The target is LYR motif-containing protein 2 from Aphididae.

Target sequence: MVNKALNLKQFMLRQKSLRLYREFLKTIKNIPLESDRQQFFNWVNEDFKKHKLETDEYCIKSLQKRGEKSLNDLKLNLALSSPKTL

Starting antibody, heavy and light variable domains, each numbered straight through from its first residue: VH: QVQLVQSGAEVKKPGSSVKVSCKASGGTFNRYAFSWVRQAPGQGLEWMGGIILILGVANYAQKFQGRVTITADESTSTAYMELSSLRSEDTAVYYCARDPLLGFVFPSDDDDDIDIWGQGTTVTVSS VL: QSALTQPASVSASPGQSITISCTGTSSYDIGDDYVSWYQQHPGKAPKLLIFDDSNRPSGVSHRFSGSKSGNTASLTISGLQAEDEADYYCSSGPGGVTGVFGTGTKVTVL

Every structure and every outcome below is computed by a structure prediction model; none has been tested at the bench.

## Heavy-chain G103F/F106V with light-chain Y34F

Problem: Two changes fall in CDR-H3 and one in CDR-L1. Rate heavy-chain G103F/F106V with light-chain Y34F as positive, negative, or null for affinity, compared with the starting design.

Solution: Negative, most likely. The mutant is predicted to bind worse, so the starting design remains the best design so far. In that design, heavy-chain Phe106 packs among target residues Asp47, Phe48, His51, Leu63 and Gly67, while light-chain Tyr34 lies on target Arg66 and Lys69. The mutant has no pose reliable enough to read new contacts from. Valine is smaller than phenylalanine and not aromatic, which may leave the Phe106 site underfilled, but the three changes cannot be separated.

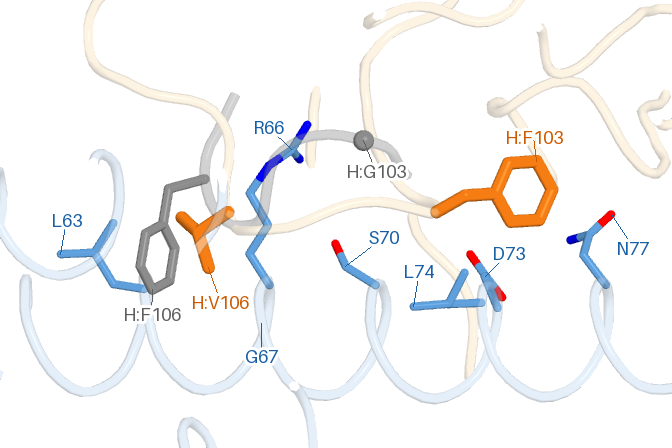
Heavy-chain F106V and G103F near target Leu63, Arg66, Gly67 and Leu74, with old side chains in gray, new ones in orange and target residues in blue. Throughout, dashed lines are the polar contacts of just the one model drawn; only those that persist from model to model count as bonds in the text.

## Heavy-chain R31L

Problem: Arg31 sits in CDR-H1. Weaker or stronger: the binder with heavy-chain R31L?

Solution: Neither, by prediction; the mutant ranks about level and is not carried forward. Arg31 packs on target Trp43 and forms salt bridges with target Glu46 and Asp47. Leu31 gives those up and packs on target Phe41 in a different pose. Leucine cannot replace the charge pairing, but its greasy side chain suits an aromatic neighbor, which may be part of why the prediction holds level.

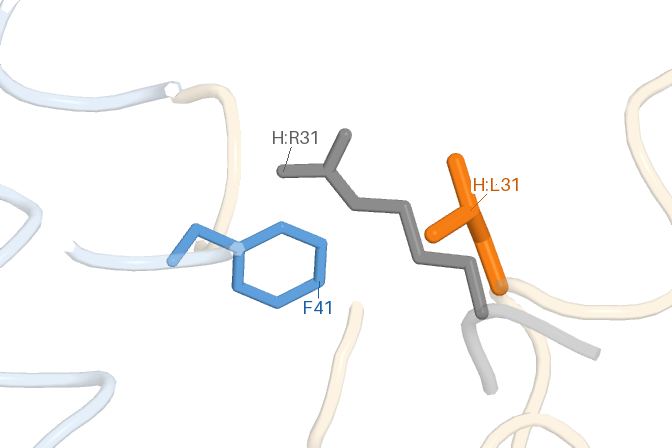
Heavy-chain R31L beside target Phe41, with the old binder laid onto the new pose.

## Heavy-chain T28I/R31H/L55R

Problem: Two changes are in CDR-H1 and the third is in CDR-H2. Describe the binding consequence of the heavy-chain T28I/R31H/L55R mutant.

Solution: Decline, and a large one, according to the model. The starting design still leads. Its Leu55 packs against target Ile31, Phe40, Leu74 and Leu78, a distinctly hydrophobic setting. The mutant's own contacts are too uncertain to describe. Putting a charged arginine in that setting is a likely problem, though Arg31 and Thr28 change as well and may share the blame.

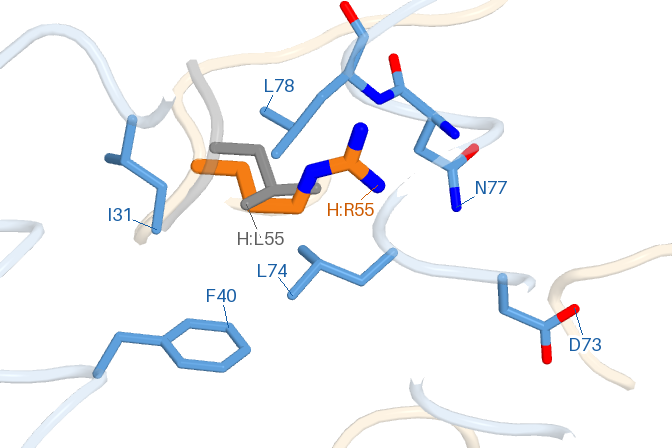
Heavy-chain L55R near target Ile31, Phe40, Leu74 and Leu78, with the mutant laid onto the earlier design's pose.

## Heavy-chain A58T with light-chain Y34N/P94R

Problem: The changes fall in CDR-H2, CDR-L1 and CDR-L3. Rate heavy-chain A58T with light-chain Y34N/P94R as positive, negative, or null for affinity.

Solution: Positive, most likely, and by a wide margin in the prediction. All three changes are carried forward in the new best design so far. Light-chain Arg94 now packs on target Leu80, where Pro94 had only a light touch on target Leu76. Asn34 gives up Tyr34's packing and just grazes target Lys69 and Asp73. Light-chain Asp52 moves its salt bridge from target Arg66 to Lys69, while Asp33 loses its own to Lys69. Heavy-chain residue 58 has no steady target contact before or after. Arginine's longer reach may help, but the gain belongs to the set.

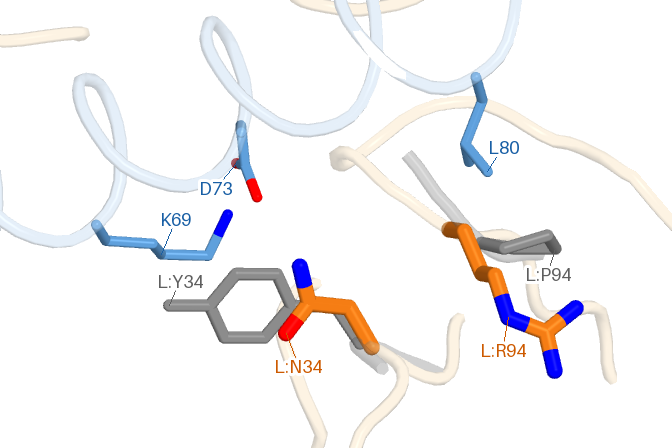
Light-chain Y34N and P94R near target Lys69, Asp73 and Leu80, with the old binder laid onto the new pose.

## Heavy-chain V57A with light-chain N34F/R94I

Problem: One change is in CDR-H2; the other two revisit the light-chain positions just altered. Weaker or stronger: the binder with heavy-chain V57A and light-chain N34F/R94I?

Solution: Weaker, and far so, in the model's ranking; the best design so far is kept. Light-chain Phe34 packs on target Arg66 and Lys69, much as Tyr34 did, and Ala57 still packs on target Ser81. Yet Ile94 only grazes target Leu76, the pose shifts, and the backbone hydrogen bonds from heavy-chain Phe104 to target Ser70 and from Pro107 to target Arg66 disappear. Those losses may outweigh the ring's added packing; no single change can be blamed.

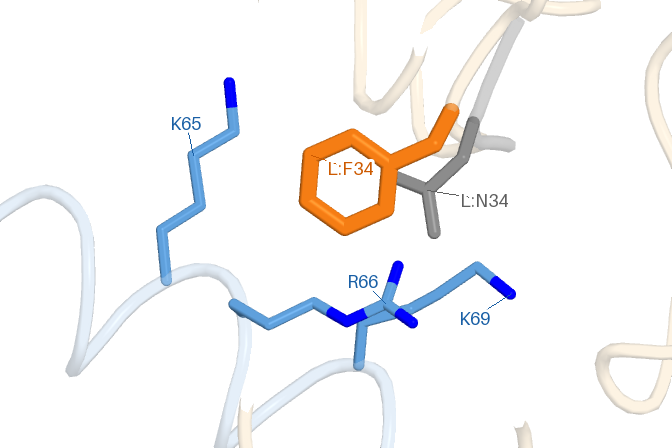
Light-chain N34F near target Lys65, Arg66 and Lys69, with the old binder laid onto the new pose.

## Heavy-chain R31K/G103I/V105A

Problem: CDR-H1 takes one change and CDR-H3 two. Describe the binding consequence of the heavy-chain R31K/G103I/V105A mutant.

Solution: Decline, predicted to be large, so nothing carries forward. In the best design so far, Val105 packs on target Phe24, Val44, Asp47 and Phe48, and its backbone hydrogen-bonds to target Asp47 and Ser70. In the shifted pose, Lys31, Ile103 and Ala105 all lack steady target contacts. Alanine is smaller than valine and may fill this site poorly, but the result belongs to all three changes. Lysine's retained positive charge does not preserve Arg31's salt bridges here.

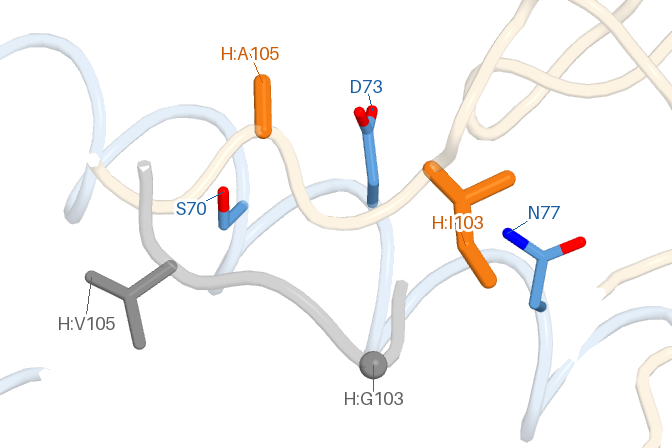
Heavy-chain V105A and G103I near target Ser70, Asp73 and Asn77, with the old binder laid onto the new pose.

## Heavy-chain F104P

Problem: Phe104 is in CDR-H3. Rate heavy-chain F104P as positive, negative, or null for affinity.

Solution: Negative, most likely; the predicted ranking falls and the best design so far stands. Phe104 contributes a backbone hydrogen bond to target Ser70. Pro104 loses it, keeping only slight contact with target Asp47 and Ser70. Nearby, heavy-chain Val105 no longer packs on target Phe48, and light-chain Asp52 no longer packs on target Lys69. Proline's rigid backbone is a plausible cause.

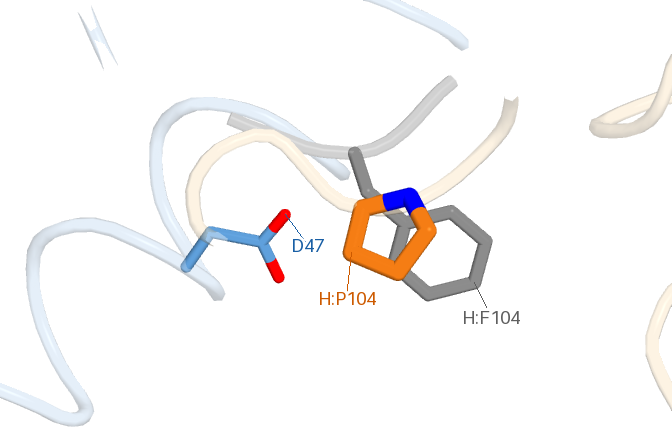
Heavy-chain F104P beside target Asp47.

## Heavy-chain N59W/F106P with light-chain N34R

Problem: This mutant alters CDR-H2, CDR-H3 and CDR-L1 together. Weaker or stronger: the binder with heavy-chain N59W/F106P and light-chain N34R?

Solution: Weaker, by a large predicted margin, and the changes are dropped. Before them, heavy-chain Phe106 fills its site among target Asp47, Phe48, His51, Leu63 and Gly67, whereas heavy-chain Asn59 and light-chain Asn34 touch the target only slightly. No trustworthy pose emerges for the mutant. Losing the aromatic ring at 106 may matter, but the other two changes could contribute.

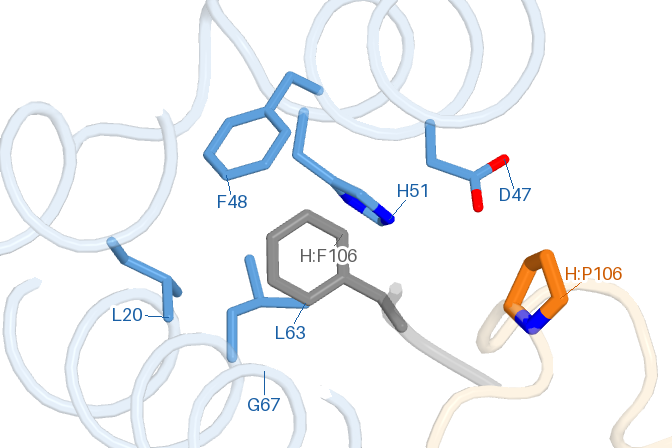
Heavy-chain F106P near target Leu20, Phe48, His51 and Leu63, with the mutant laid onto the earlier design's pose.

## Light-chain G95H

Problem: Gly95 is in CDR-L3. Describe the binding consequence of the light-chain G95H mutant.

Solution: Decline, with a far worse predicted ranking; Gly95 stays. Its backbone hydrogen bond to target Asn77 survives, and His95 even adds packing on target Leu76 and Leu80. But the pose shifts, and light-chain Asp52 loses both its packing and its salt bridge with target Lys69. Glycine has no side chain, so histidine's bulk may force that shift. More local contact does not guarantee a better interface.

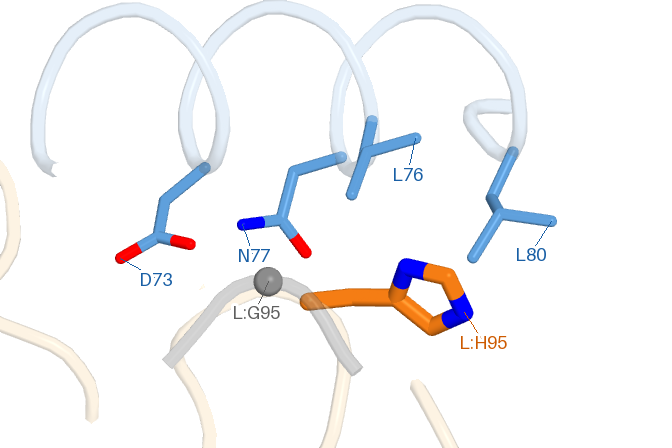
Light-chain G95H near target Asp73, Leu76, Asn77 and Leu80.

## Heavy-chain L53R

Problem: Leu53 is in CDR-H2. Rate heavy-chain L53R as positive, negative, or null for affinity.

Solution: Positive, most likely: the mutant is predicted to be better and becomes the best design so far, with L53R carried forward. Leu53 has only marginal contact with target Asp36; Arg53 forms a salt bridge with it. The light-chain Gly95 backbone hydrogen bond to target Asn77 is lost. Pairing a positive side chain with an acidic one probably more than pays for that.

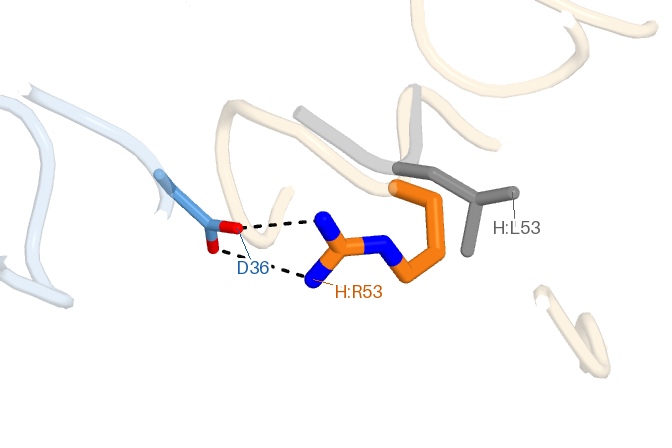
Heavy-chain L53R beside target Asp36.

## Heavy-chain I54P

Problem: Ile54 is the next residue along CDR-H2. Weaker or stronger: the binder with heavy-chain I54P?

Solution: Weaker, and the predicted drop is large, so Ile54 is retained. It packs on target Asp36, Gln39, Phe40 and Trp43; Pro54 keeps only the two aromatic neighbors. The light-chain Gly95 hydrogen bond to target Asn77 returns without rescuing the ranking. Proline is smaller and more rigid than isoleucine, a likely reason for the poorer cover.

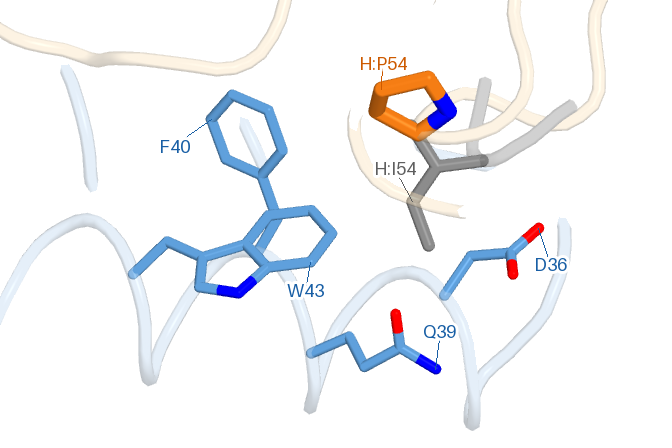
Heavy-chain I54P near target Asp36, Gln39, Phe40 and Trp43.

## Light-chain R94I

Problem: Position 94, in CDR-L3, is now tested alone. Describe the binding consequence of the light-chain R94I mutant.

Solution: None, as far as the prediction can tell; Arg94 stays in the best design so far. Arg94 packs on target Leu76. Ile94 packs on target Leu76, Leu80 and Lys84, and the Gly95 backbone hydrogen bond to target Asn77 returns. Both side chains can cover hydrophobic surface, which may explain the tie.

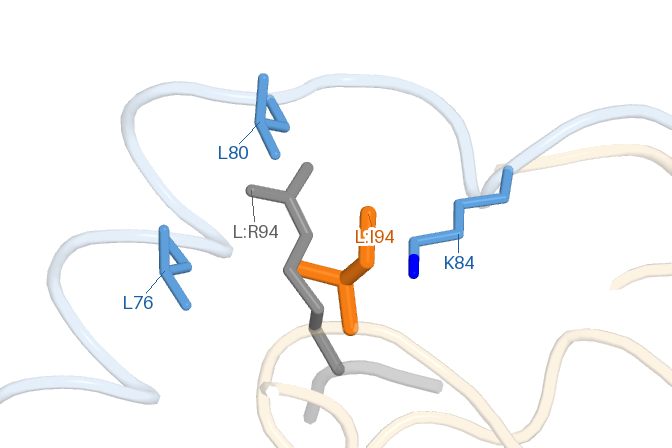
Light-chain R94I near target Leu76, Leu80 and Lys84.

## Heavy-chain V105N

Problem: Val105 is in CDR-H3. Rate heavy-chain V105N as positive, negative, or null for affinity.

Solution: Null, most likely; the predicted ranking barely moves and Val105 is kept. Asn105 exchanges valine's packing and backbone hydrogen bonds for a hydrogen bond to target Lys50. The pose shifts: heavy-chain Phe106 loses target Asp47 and Phe48, while heavy-chain Thr28, Leu101 and Leu102 gain packing on target Trp43, Phe40 and Phe24. These gains may offset the losses.

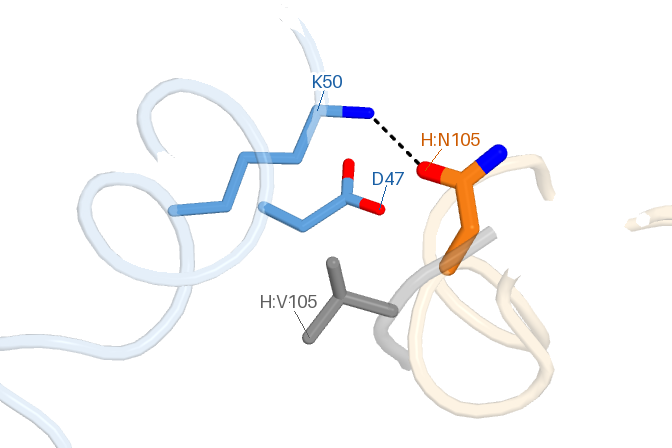
Heavy-chain V105N near target Asp47 and Lys50, with the old binder laid onto the new pose.

## Heavy-chain L55G

Problem: Leu55, in CDR-H2, is changed on its own. Weaker or stronger: the binder with heavy-chain L55G?

Solution: Weaker, with a far lower predicted ranking; Leu55 remains. It packs on target Ile31, Phe40, Leu74 and Leu78, and glycine has no side chain to do the same. The mutant's pose is too uncertain to show what replaces those contacts, but the missing hydrophobic bulk is a natural suspect.

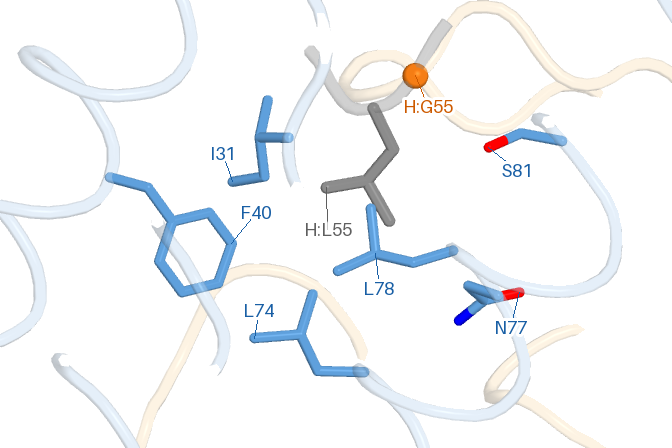
Heavy-chain L55G near target Ile31, Phe40, Leu74 and Leu78.

## Heavy-chain R31G/V105L/F106V

Problem: One change is in CDR-H1 and two are in CDR-H3. Describe the binding consequence of the heavy-chain R31G/V105L/F106V mutant.

Solution: Decline, the model suggests, and the best design so far is unchanged. Gly31 merely brushes target Trp43, without Arg31's salt bridges. Leu105 still packs on target Phe24 and Asp47, but Val106 has no steady contact where Phe106 had five neighbors. The pose also shifts, costing Phe104 its backbone hydrogen bond to target Ser70. Reduced side-chain size at 31 and 106 may contribute; the shares are unknown.

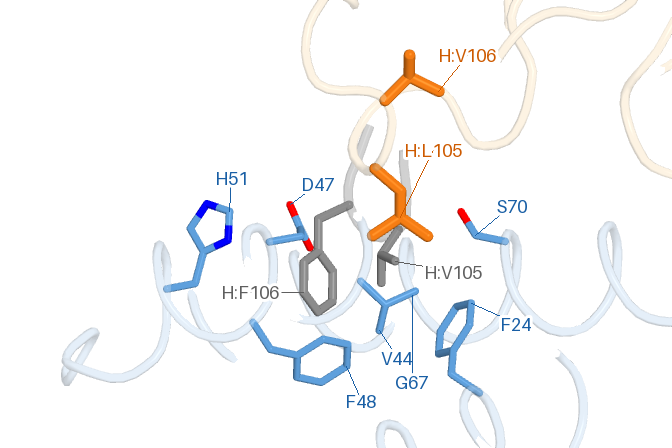
Heavy-chain V105L and F106V near target Phe24, Val44, Phe48 and His51.

## Heavy-chain F104V

Problem: Phe104, in CDR-H3, now becomes valine. Rate heavy-chain F104V as positive, negative, or null for affinity.

Solution: Null, most likely; the mutant is predicted to be about equal, and Phe104 is kept. Val104 retains the backbone hydrogen bond to target Ser70, although heavy-chain Arg31 loses its salt bridge with target Glu46. Since the bond comes from the backbone, the smaller side chain may matter little.

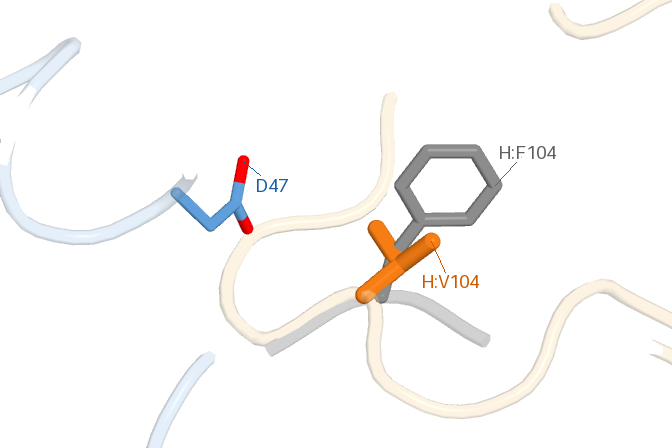
Heavy-chain F104V beside target Asp47.

## What this target wants from a binder

The overall best design carries heavy-chain L53R/A58T and light-chain Y34N/P94R. It is predicted to bind far better than the start, with moderate confidence in its interface.

Final antibody, heavy and light variable domains: VH: QVQLVQSGAEVKKPGSSVKVSCKASGGTFNRYAFSWVRQAPGQGLEWMGGIIRILGVTNYAQKFQGRVTITADESTSTAYMELSSLRSEDTAVYYCARDPLLGFVFPSDDDDDIDIWGQGTTVTVSS VL: QSALTQPASVSASPGQSITISCTGTSSYDIGDDNVSWYQQHPGKAPKLLIFDDSNRPSGVSHRFSGSKSGNTASLTISGLQAEDEADYYCSSGRGGVTGVFGTGTKVTVL

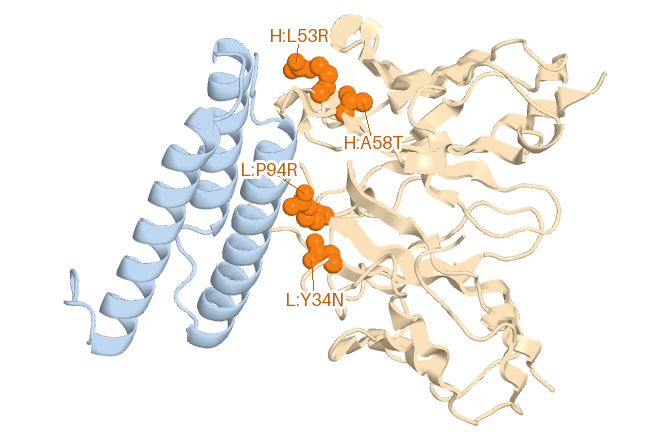
The whole final complex, with the target in pale blue, the binder in pale orange and the side chains that differ from the start as orange spheres.

The predictions favor a hydrophobic CDR-H2 core. Heavy-chain Leu55 should stay bulky and greasy against target Ile31, Phe40, Leu74 and Leu78, and Ile54 should not become proline. Beside them, a positive side chain at 53 suits target Asp36.

In CDR-H3, an aromatic residue at 106 looks favorable, since every mutant lacking it ranks lower, though always alongside other changes. Position 105 is less strict: valine packs well, yet asparagine alone ranks level. Position 104 tolerates valine but not proline, consistent with a backbone role.

Arg31 makes attractive salt bridges with target Glu46 and Asp47, but leucine alone ranks level, so they do not look essential. On the light chain, Gly95 should stay small. Position 94 accepts arginine or isoleucine in the final setting, and the value of Asn34 remains unproven because it was never tested alone.